# A minibinder interface with a helix-turn-helix regulator from Lactobacillus taiwanensis

A tyrosine projects from a helix of the target, a helix-turn-helix transcriptional regulator from Lactobacillus taiwanensis, offering both an aromatic face and a hydroxyl group. A 74-residue minibinder modelled against the surrounding surface was changed in successive trials, each compared with the best design up to that point, termed the parent sequence. All structures and binding outcomes were computed rather than measured.

Target sequence: MSYVEYGKTKDKKEQKQVNVRKAYIINRLPYITQYVNNHYQEELNLALIANKCNISKEYLARFFKKEMELTVETYLNNVRVEHAYQELKKQKKNLTQVAIDNGFSSIRTMNRAFEKL

Starting binder sequence: DEDDEDDEERKELAKKEISKLKKSFKKEKKKIDPNSKLFRRVEMEKFKKILKILMDNFDDDEISQMDVDEFLSL

A model of the two together, with the target as the first chain:
Amino acid sequence: MSYVEYGKTKDKKEQKQVNVRKAYIINRLPYITQYVNNHYQEELNLALIANKCNISKEYLARFFKKEMELTVETYLNNVRVEHAYQELKKQKKNLTQVAIDNGFSSIRTMNRAFEKL
Amino acid sequence: DEDDEDDEERKELAKKEISKLKKSFKKEKKKIDPNSKLFRRVEMEKFKKILKILMDNFDDDEISQMDVDEFLSL
């Protein structure tokens, strides 16, 4: 990446908008994973994620499982577990607080996600 | 959960088992580069074992009152 790239970026803003829509439609995997990575603390379900990605719930489930060889739910839980684990190593929070802060409904749900990792 | 006479004895045995796991891990990790993926995987495995022992022997209220550093410091 060079200084020349900055100059070209200015001329290509409109082209980038068209290309972003095409990537949004054609290659959805990075968009889905980025959305989950940035929102794991919130209540997420397959329907909400599918709506944000402008695809059907059924398509999202099949597409993600095919590409990642795991479900969206498993991916979300793995992200949550990783963040929870890092918090538990470095903070004086209790297990309940860590579970809630990372998007789990309970300590038991968090433990189940750890066990599947 | 149906215990015999002494729920506290079961919980003390659980805490002793956790202590043994932490001592075992302390010896094991000396042989592993702390910045390696292997170290992280071994550390996570021990953490999962400790968490399972807690979940099997204590209720959620008891676990939420525990000092995380006491049983999860690795």
């Amino acid at each position: 990446m060079s200084y020349v790239e900055y100059g070209k970026t200015k001329d290509k803003k409109e082209q980038k908008q068209v290309n972003v829509r095409k990537a949004y439609i054609i290659n959805r995997l990075p968009y889905i994973t980025q959305y989950v990575n940035n929102h794991y603390q919130e209540e997420l379900n397959l329907a909400l994620i599918a709506n944000k990605c402008n695809i059907s719930k059924e398509y999202l489930a099949r597409f993600f499982k095919k590409e990642m060889e795991l479900t969206v739910e498993t991916y979300l839980n793995n992200v949550r577990v990783e963040h929870a684990y890092q918090e538990l190593k470095k903070q004086k929070k209790n297990l309940t607080q860590v579970a809630i802060d990372n998007g789990f409904s309970s300590i038991r749900t968090m433990n189940r996600a750890f066990e599947k990792l | 959960d149906e215990d015999d006479e002494d729920d506290e004895e079961r919980k003390e045995l659980a805490k002793k088992e956790i202590s043994k796991l932490k001592k075992s891990f302390k010896k094991e990790k000396k042989k592993i580069d702390p910045n390696s993926k292997l170290f992280r995987r071994v550390e996570m495995e021990k953490f999962k074992k400790i968490l399972k022992i807690l979940m099997d022997n204590f209720d959620d209220d008891e676990i939420s009152q525990m000092d995380v550093d006491e049983f999860l410091s690795l």

In the starting model, binder helix 2 ran past that tyrosine, Y85, and across the target's L88, L95 and F114 toward R108. Binder helices 3 and 4 met target R108 and the region from L88 to L95. Throughout, residues numbered above 74 belong to the target and the rest to the binder.

## The rim at target R108, N94 and E82

Trial 1 combined M55->E and S73->K. In helix 2, M55 had rested against target I107, R108 and N111, with a backbone hydrogen bond to R108, while loop residue S73 had no persistent partner. The predicted outcome for engagement of the target was a large loss, and the pair was dropped. The variant could not be placed reliably. Glutamate may have suited this packed position poorly despite the nearby arginine, although its effect was not isolated.

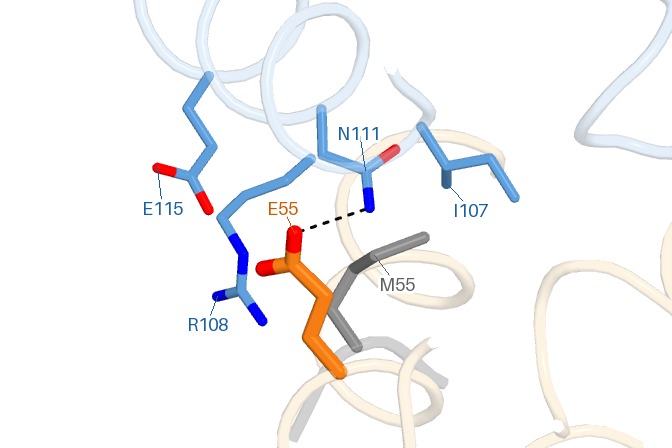
M55->E beside target I107, R108, N111 and E115, with the old side chain gray, the new one orange and target residues blue. Each close-up shows one of several predicted models, with close polar atoms joined by dashes; the description keeps to bonds found in a majority of the models.

Trial 2 introduced D60->Q in helix 3, where aspartate had formed a salt bridge with target R108, and V68->Y in helix 4, where valine had touched L88, K93 and N94. The variant's modelled binding underperformed the parent sequence, which was retained. Its position on the target was uncertain. Loss of the charge pair, crowding by the ring, or both could have been responsible.

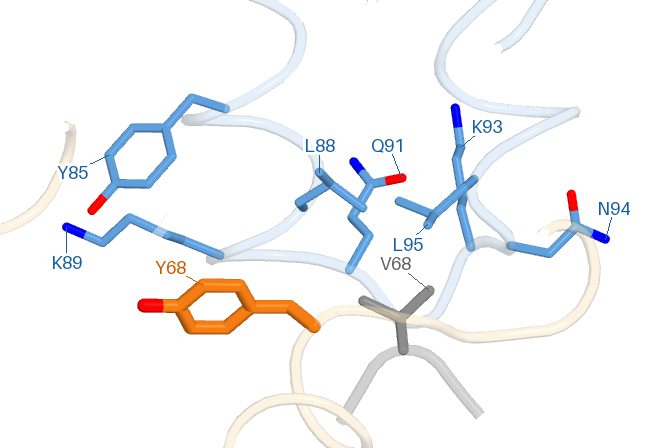
V68->Y among target residues including L88, K93, N94 and L95.

In trial 3, a single change was made to helix 2, R40->K, replacing an arginine that had paired with target E82. The computed outcome for binding was an improvement, and the variant became the parent sequence. K40 made no lasting target contact, while binder V68 gained packing against L95. These contacts did not readily explain the gain.

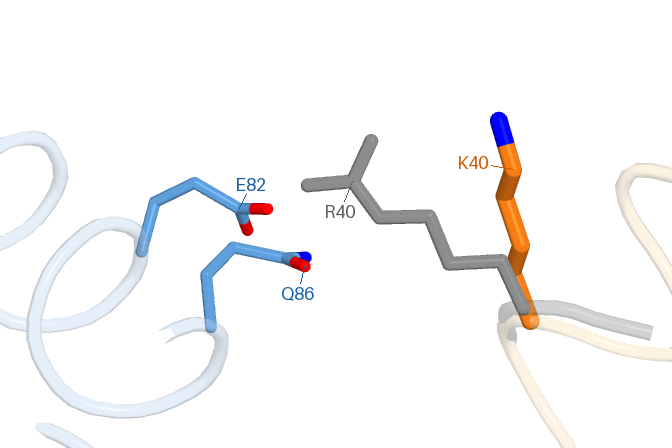
R40->K near target E82 and Q86.

Trial 4 comprised K48->L, F58->Y and V68->L. K48 in helix 2 had lain against target F114 and hydrogen-bonded to its backbone, loop residue F58 had made a backbone hydrogen bond to R108, and V68 had touched N94 and L95. With these changes, the binder was predicted to hold the target far less firmly, and none was kept. No dependable model of the complex emerged, leaving the cause unresolved.

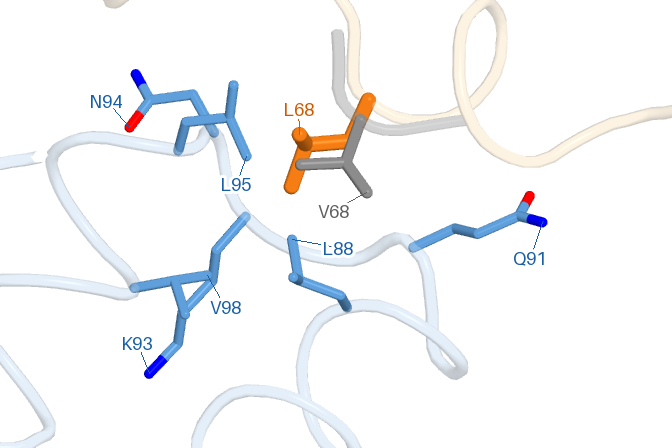
V68->L with target L88, Q91, K93, N94, L95 and V98.

Trial 5 examined D67->S at a binder loop position that had only grazed target K92. The prediction was reduced binding, so aspartate stayed. Serine brushed N94, and binder K40 gained contacts with E82 and Y85. However, M55 and F58 lost their backbone hydrogen bonds to R108, and E43 lost its packing against K89. The loop may therefore have influenced how the whole binder was seated.

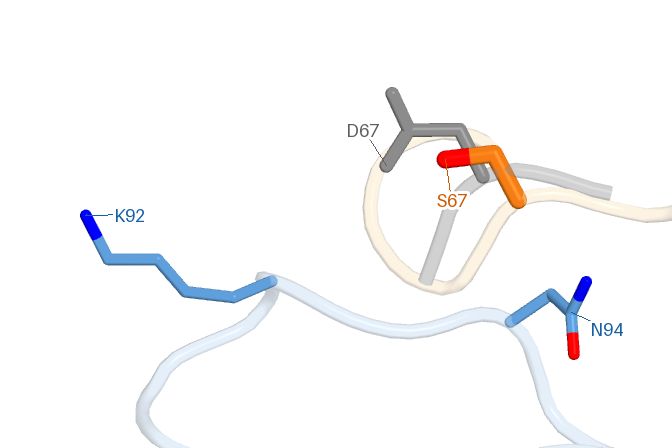
D67->S near target K92 and N94.

## Helix 2 and its neighbors, from target Y85 to E115

Trial 6 made the change F47->K in helix 2, where the phenyl ring had nestled among target Y85, L88 and F114. The outcome for modelled engagement was a large loss, and the change was discarded. No reliable arrangement of the two proteins was found. Lysine probably removed nonpolar packing while bringing a charge into a hydrophobic patch.

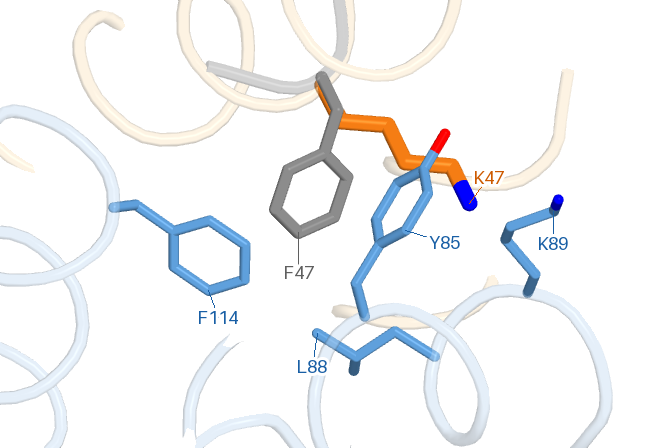
F47->K, overlaid on the earlier design's pose, with target Y85, L88, K89 and F114.

Trial 7 paired F47->Y, at the same patch, with M55->V, where methionine had contacted target I107, R108 and N111. The variant's predicted binding outperformed the parent sequence, and both changes were carried forward. Y47 kept Y85 and L88 but not F114, while V55 kept N111 and R108, including the backbone hydrogen bond, but not I107. Binder K40 gained a salt bridge to E82 and packing against Y85, although L51 left N111 and D69 left K92. A better overall fit was plausible, but neither change could be credited alone.

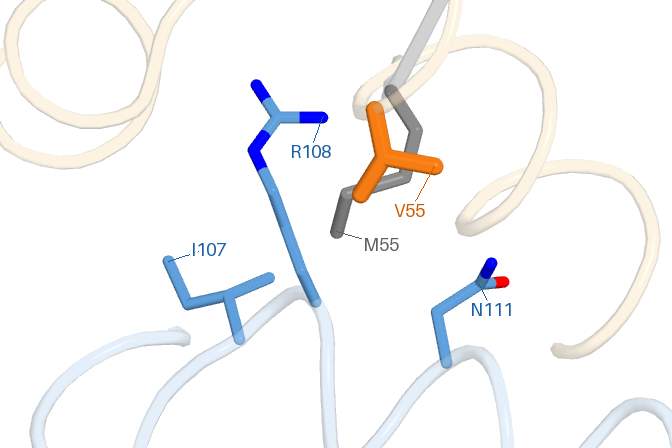
M55->V beside target I107, R108 and N111.

In trial 8, the changes K52->H and D60->H replaced residues that had formed salt bridges with target E115 and R108, respectively. The computed outcome for binding was a steep decline, and the parent sequence stood. The new contacts could not be established. Because histidine is mostly uncharged at neutral pH, both charge pairs were probably weakened at once.

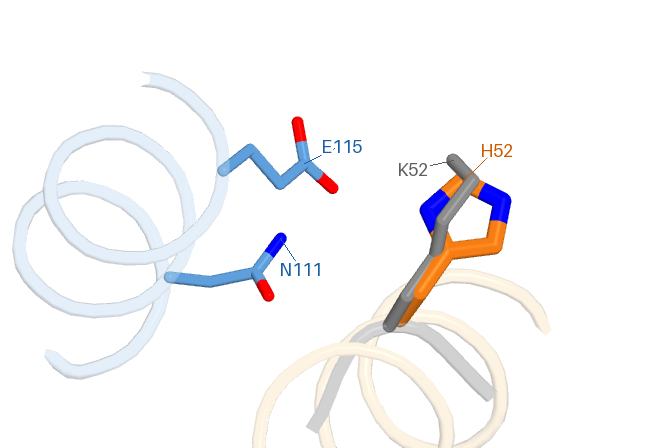
K52->H near target N111 and E115.

Trial 9 combined V55->W and I63->M. V55 had contacted target R108 and N111, and I63 in helix 3 had leaned on L95 and I107. With this pair, the binder was expected to hold the target much less firmly, and it was set aside. The model gave no trustworthy placement. The bulky indole may have been hard to accommodate, though methionine could also have contributed.

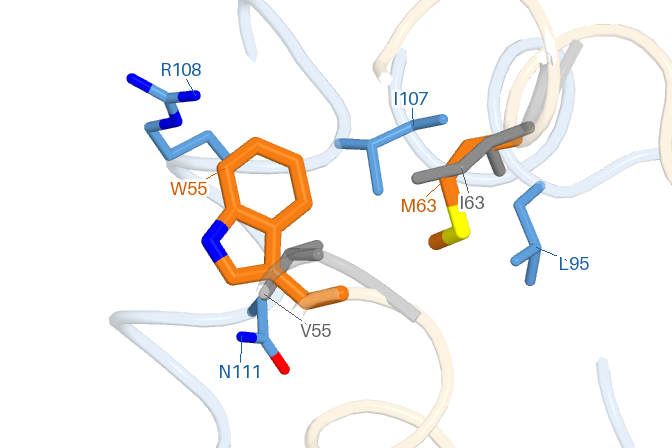
V55->W and I63->M with target L95, I107, R108 and N111.

Trial 10 examined Y47->N, replacing the ring that lay against target Y85 and L88. The prediction was sharply reduced binding, and tyrosine was retained. The bound geometry was uncertain, but a short polar amide presumably could not cover the nonpolar surface that either aromatic ring had reached.

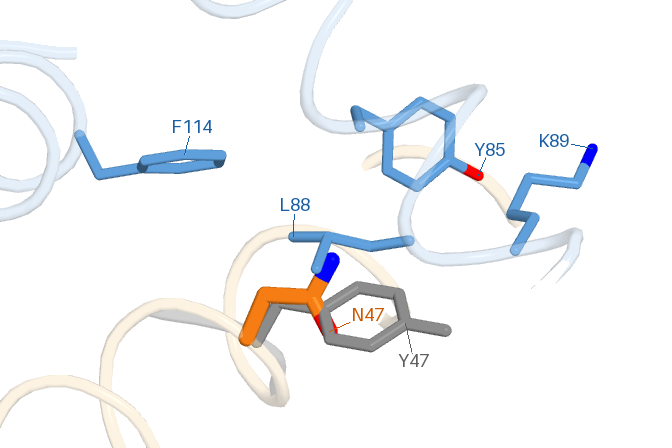
Y47->N with target Y85, L88, K89 and F114.

## Around target L95 and F114, and outward to binder helix 1

Trial 11 introduced L54->I in helix 2, where leucine had made only glancing contact with target L95. The predicted outcome for engagement was essentially no change, and leucine stayed. Isoleucine sat more fully against L95, binder L51 regained N111, and S64 gained a backbone hydrogen bond to N94. The added contacts brought no evident advantage.

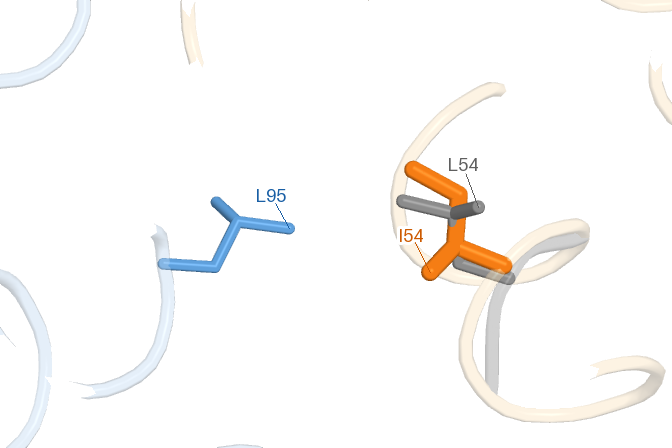
L54->I beside target L95.

Trial 12 made the change K29->A in helix 1, at a lysine with no sustained target contact. The variant's computed binding paralleled the parent sequence, which was kept. Alanine also lay away from the target, which probably explained the tolerance, although binder K48 gained a hydrogen bond to the backbone of L117.

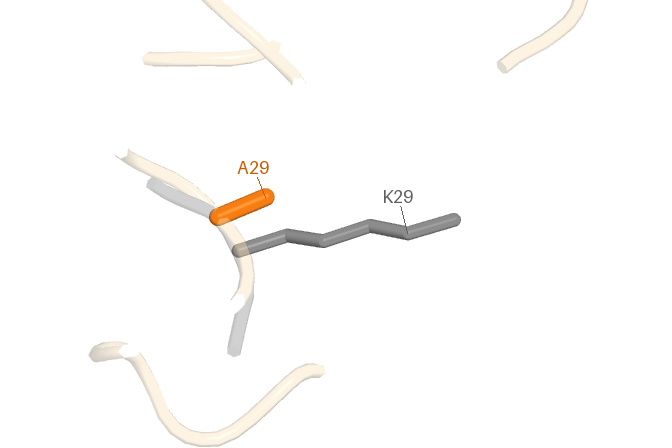
K29->A, with no target residue close enough to be drawn.

In trial 13, the binder received Y47->Q, K48->W and V68->W. Y47 had touched target Y85 and L88, K48 had touched F114, and V68 had touched N94 and L95. The modelled outcome for binding was a severe decline, and all were dropped. No contacts could be assigned with confidence. Removal of the ring at 47 was a plausible cause, as in trial 10, but either tryptophan might have added crowding.

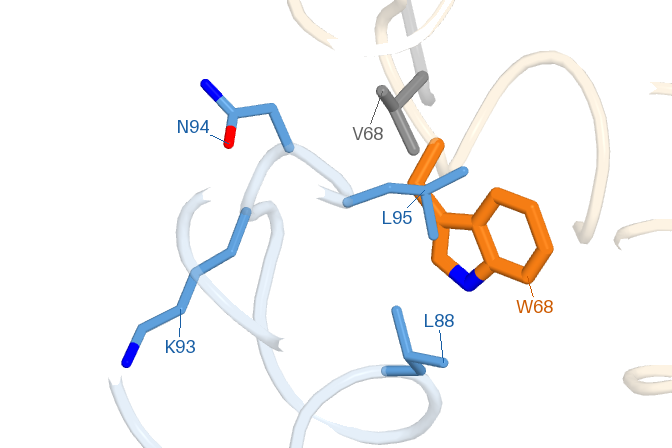
V68->W with target L88, K93, N94 and L95.

Trial 14 combined L51->F in helix 2, where leucine had contacted target L95 and F114, with V68->L beside N94 and L95. With these changes, the binder was predicted to hold the target far less firmly, and neither was adopted. Yet F51 reached L88, L95, M110, N111 and F114, and L68 reached L88, Q91, K93 and L95, while binder E43 lost its packing against K89. The broader contacts did not explain the result, though the extra bulk may have strained the fit.

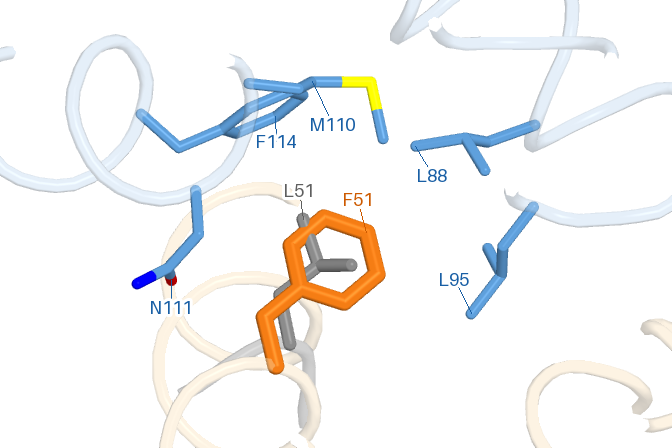
L51->F among target L88, L95, M110, N111 and F114.

## The target surface from E82 to L95

Trial 15 examined K26->L, K40->H and D69->K. K26 in helix 1 had no regular target partner, K40 had paired with E82 and lain against Y85, and D69 in helix 4 had skimmed Q91. The prediction was roughly unaltered binding, so the parent sequence remained. H40 hydrogen-bonded to E82 and packed against both E82 and Y85, while K69 settled against Q91. Packing against target K89 passed from binder E43 to Y47. The individual effects may have been small or may have cancelled.

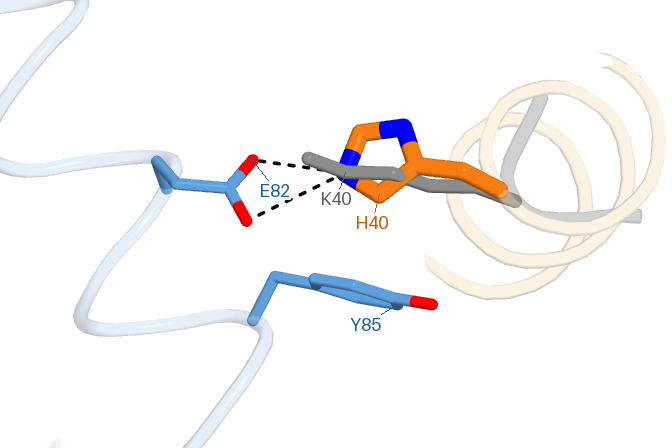
K40->H in trial 15, beside target E82 and Y85.

Trial 16 combined K40->H with K46->A and I63->A. K40 had engaged target E82 and Y85, K46 in helix 2 had lacked a stable contact, and I63 had touched L95 and I107. The outcome for predicted engagement was an improvement, and the variant became the parent sequence. H40 made the same contacts as in trial 15, Y47 again reached K89, and A63 only grazed its neighbors. Since both trials shared histidine, the difference presumably lay in the accompanying changes, whose effects were not separated.

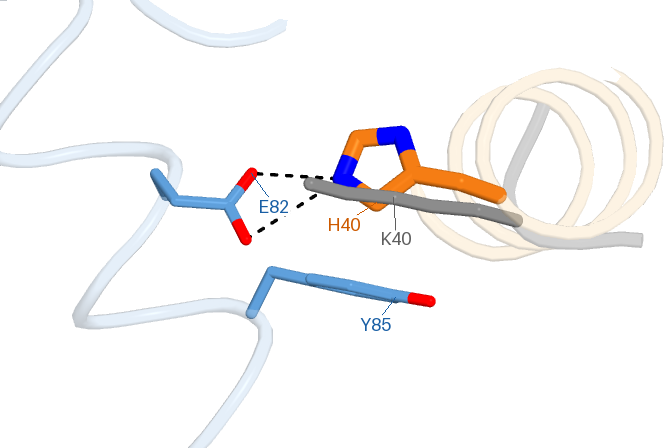
K40->H in trial 16, beside target E82 and Y85.

Trial 17 introduced L54->F, where leucine had lightly touched target L95. The variant's modelled binding underperformed the parent sequence, and it was not kept. Phenylalanine packed against L95, as did binder V68, and L51 reached N111. Given that isoleucine had been tolerated, the ring may have been too large, although the contacts themselves showed no defect.

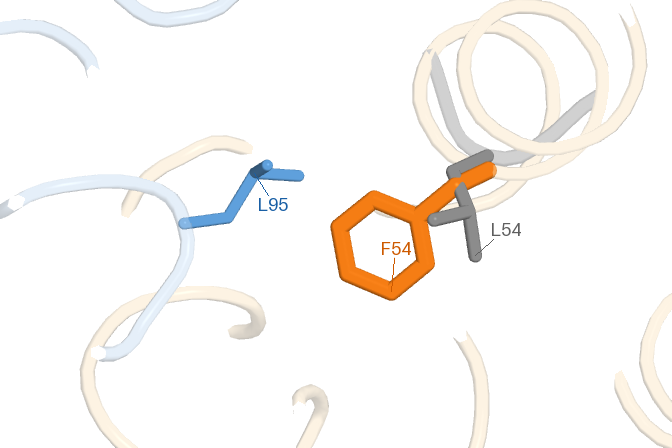
L54->F beside target L95.

In trial 18, the changes were Y47->E, A63->L and D69->S. Y47 had rested on target Y85, L88 and K89, while A63 had brushed L95 and I107, and D69 had brushed Q91. The computed outcome for binding was a decline, and the parent sequence stood. E47 retained Y85 and L88, L63 made only marginal contacts, and S69 made no steady one. Binder M66 gained a backbone hydrogen bond with L95, but S64 lost its bond to T96 and L72 left L95. Loss of the ring again offered a likely, though not isolated, explanation.

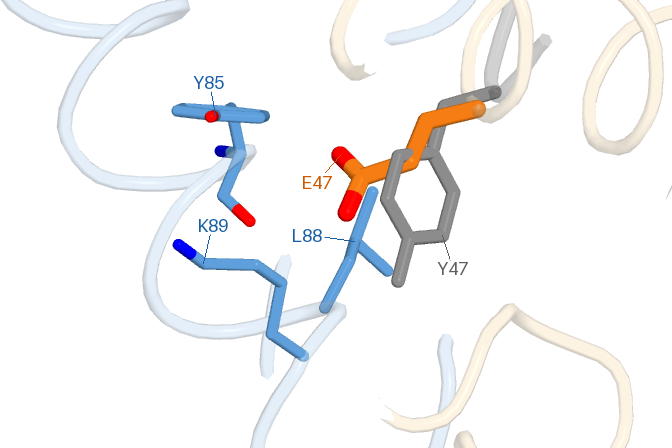
Y47->E with target Y85, L88 and K89.

## The assembled interface

The best design overall came from trial 16 and was predicted to bind far better than the starting binder, with a confidently modelled interface. Its net changes were R40->H, K46->A, F47->Y, M55->V and I63->A.

Final binder sequence: DEDDEDDEERKELAKKEISKLKKSFKKEKKKIDPNSKLFHRVEMEAYKKILKILVDNFDDDEASQMDVDEFLSL

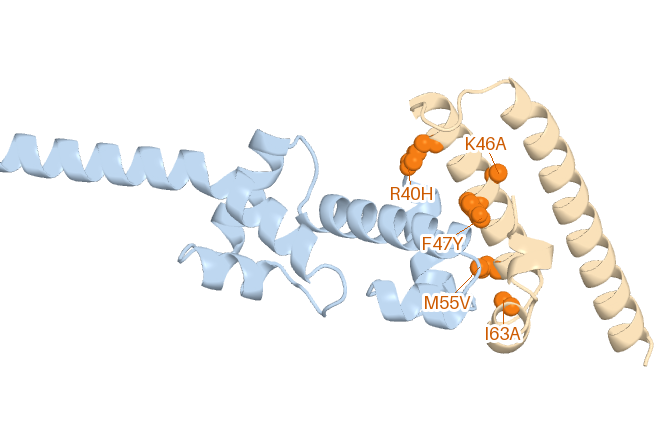
The final complex, with the target pale blue, the binder pale orange and side chains that differ from the start shown as orange spheres.

The predictions favored a largely nonpolar strip along binder helix 2, with M44, Y47 and L51 covering target Y85, L88, L95 and F114. The clearest preference was for an aromatic ring at position 47, since every variant with a charged or amide side chain there fared worse. Compact residues sufficed toward target R108 and I107, with valine at 55 and alanine at 63, although both arrived alongside other changes.

Around that strip, the favored design placed H40 against target E82, retained D67 in its loop, and kept complementary charges: binder E43 with K89, K52 with E115, and D60 with R108. The predictions argued against phenylalanine at 54 and, on the weaker evidence of combined changes, against neutralizing 52 and 60, placing glutamate or tryptophan at 55, or enlarging 51 or 68. On this surface, additional bulk and additional contacts were poor guides to predicted binding.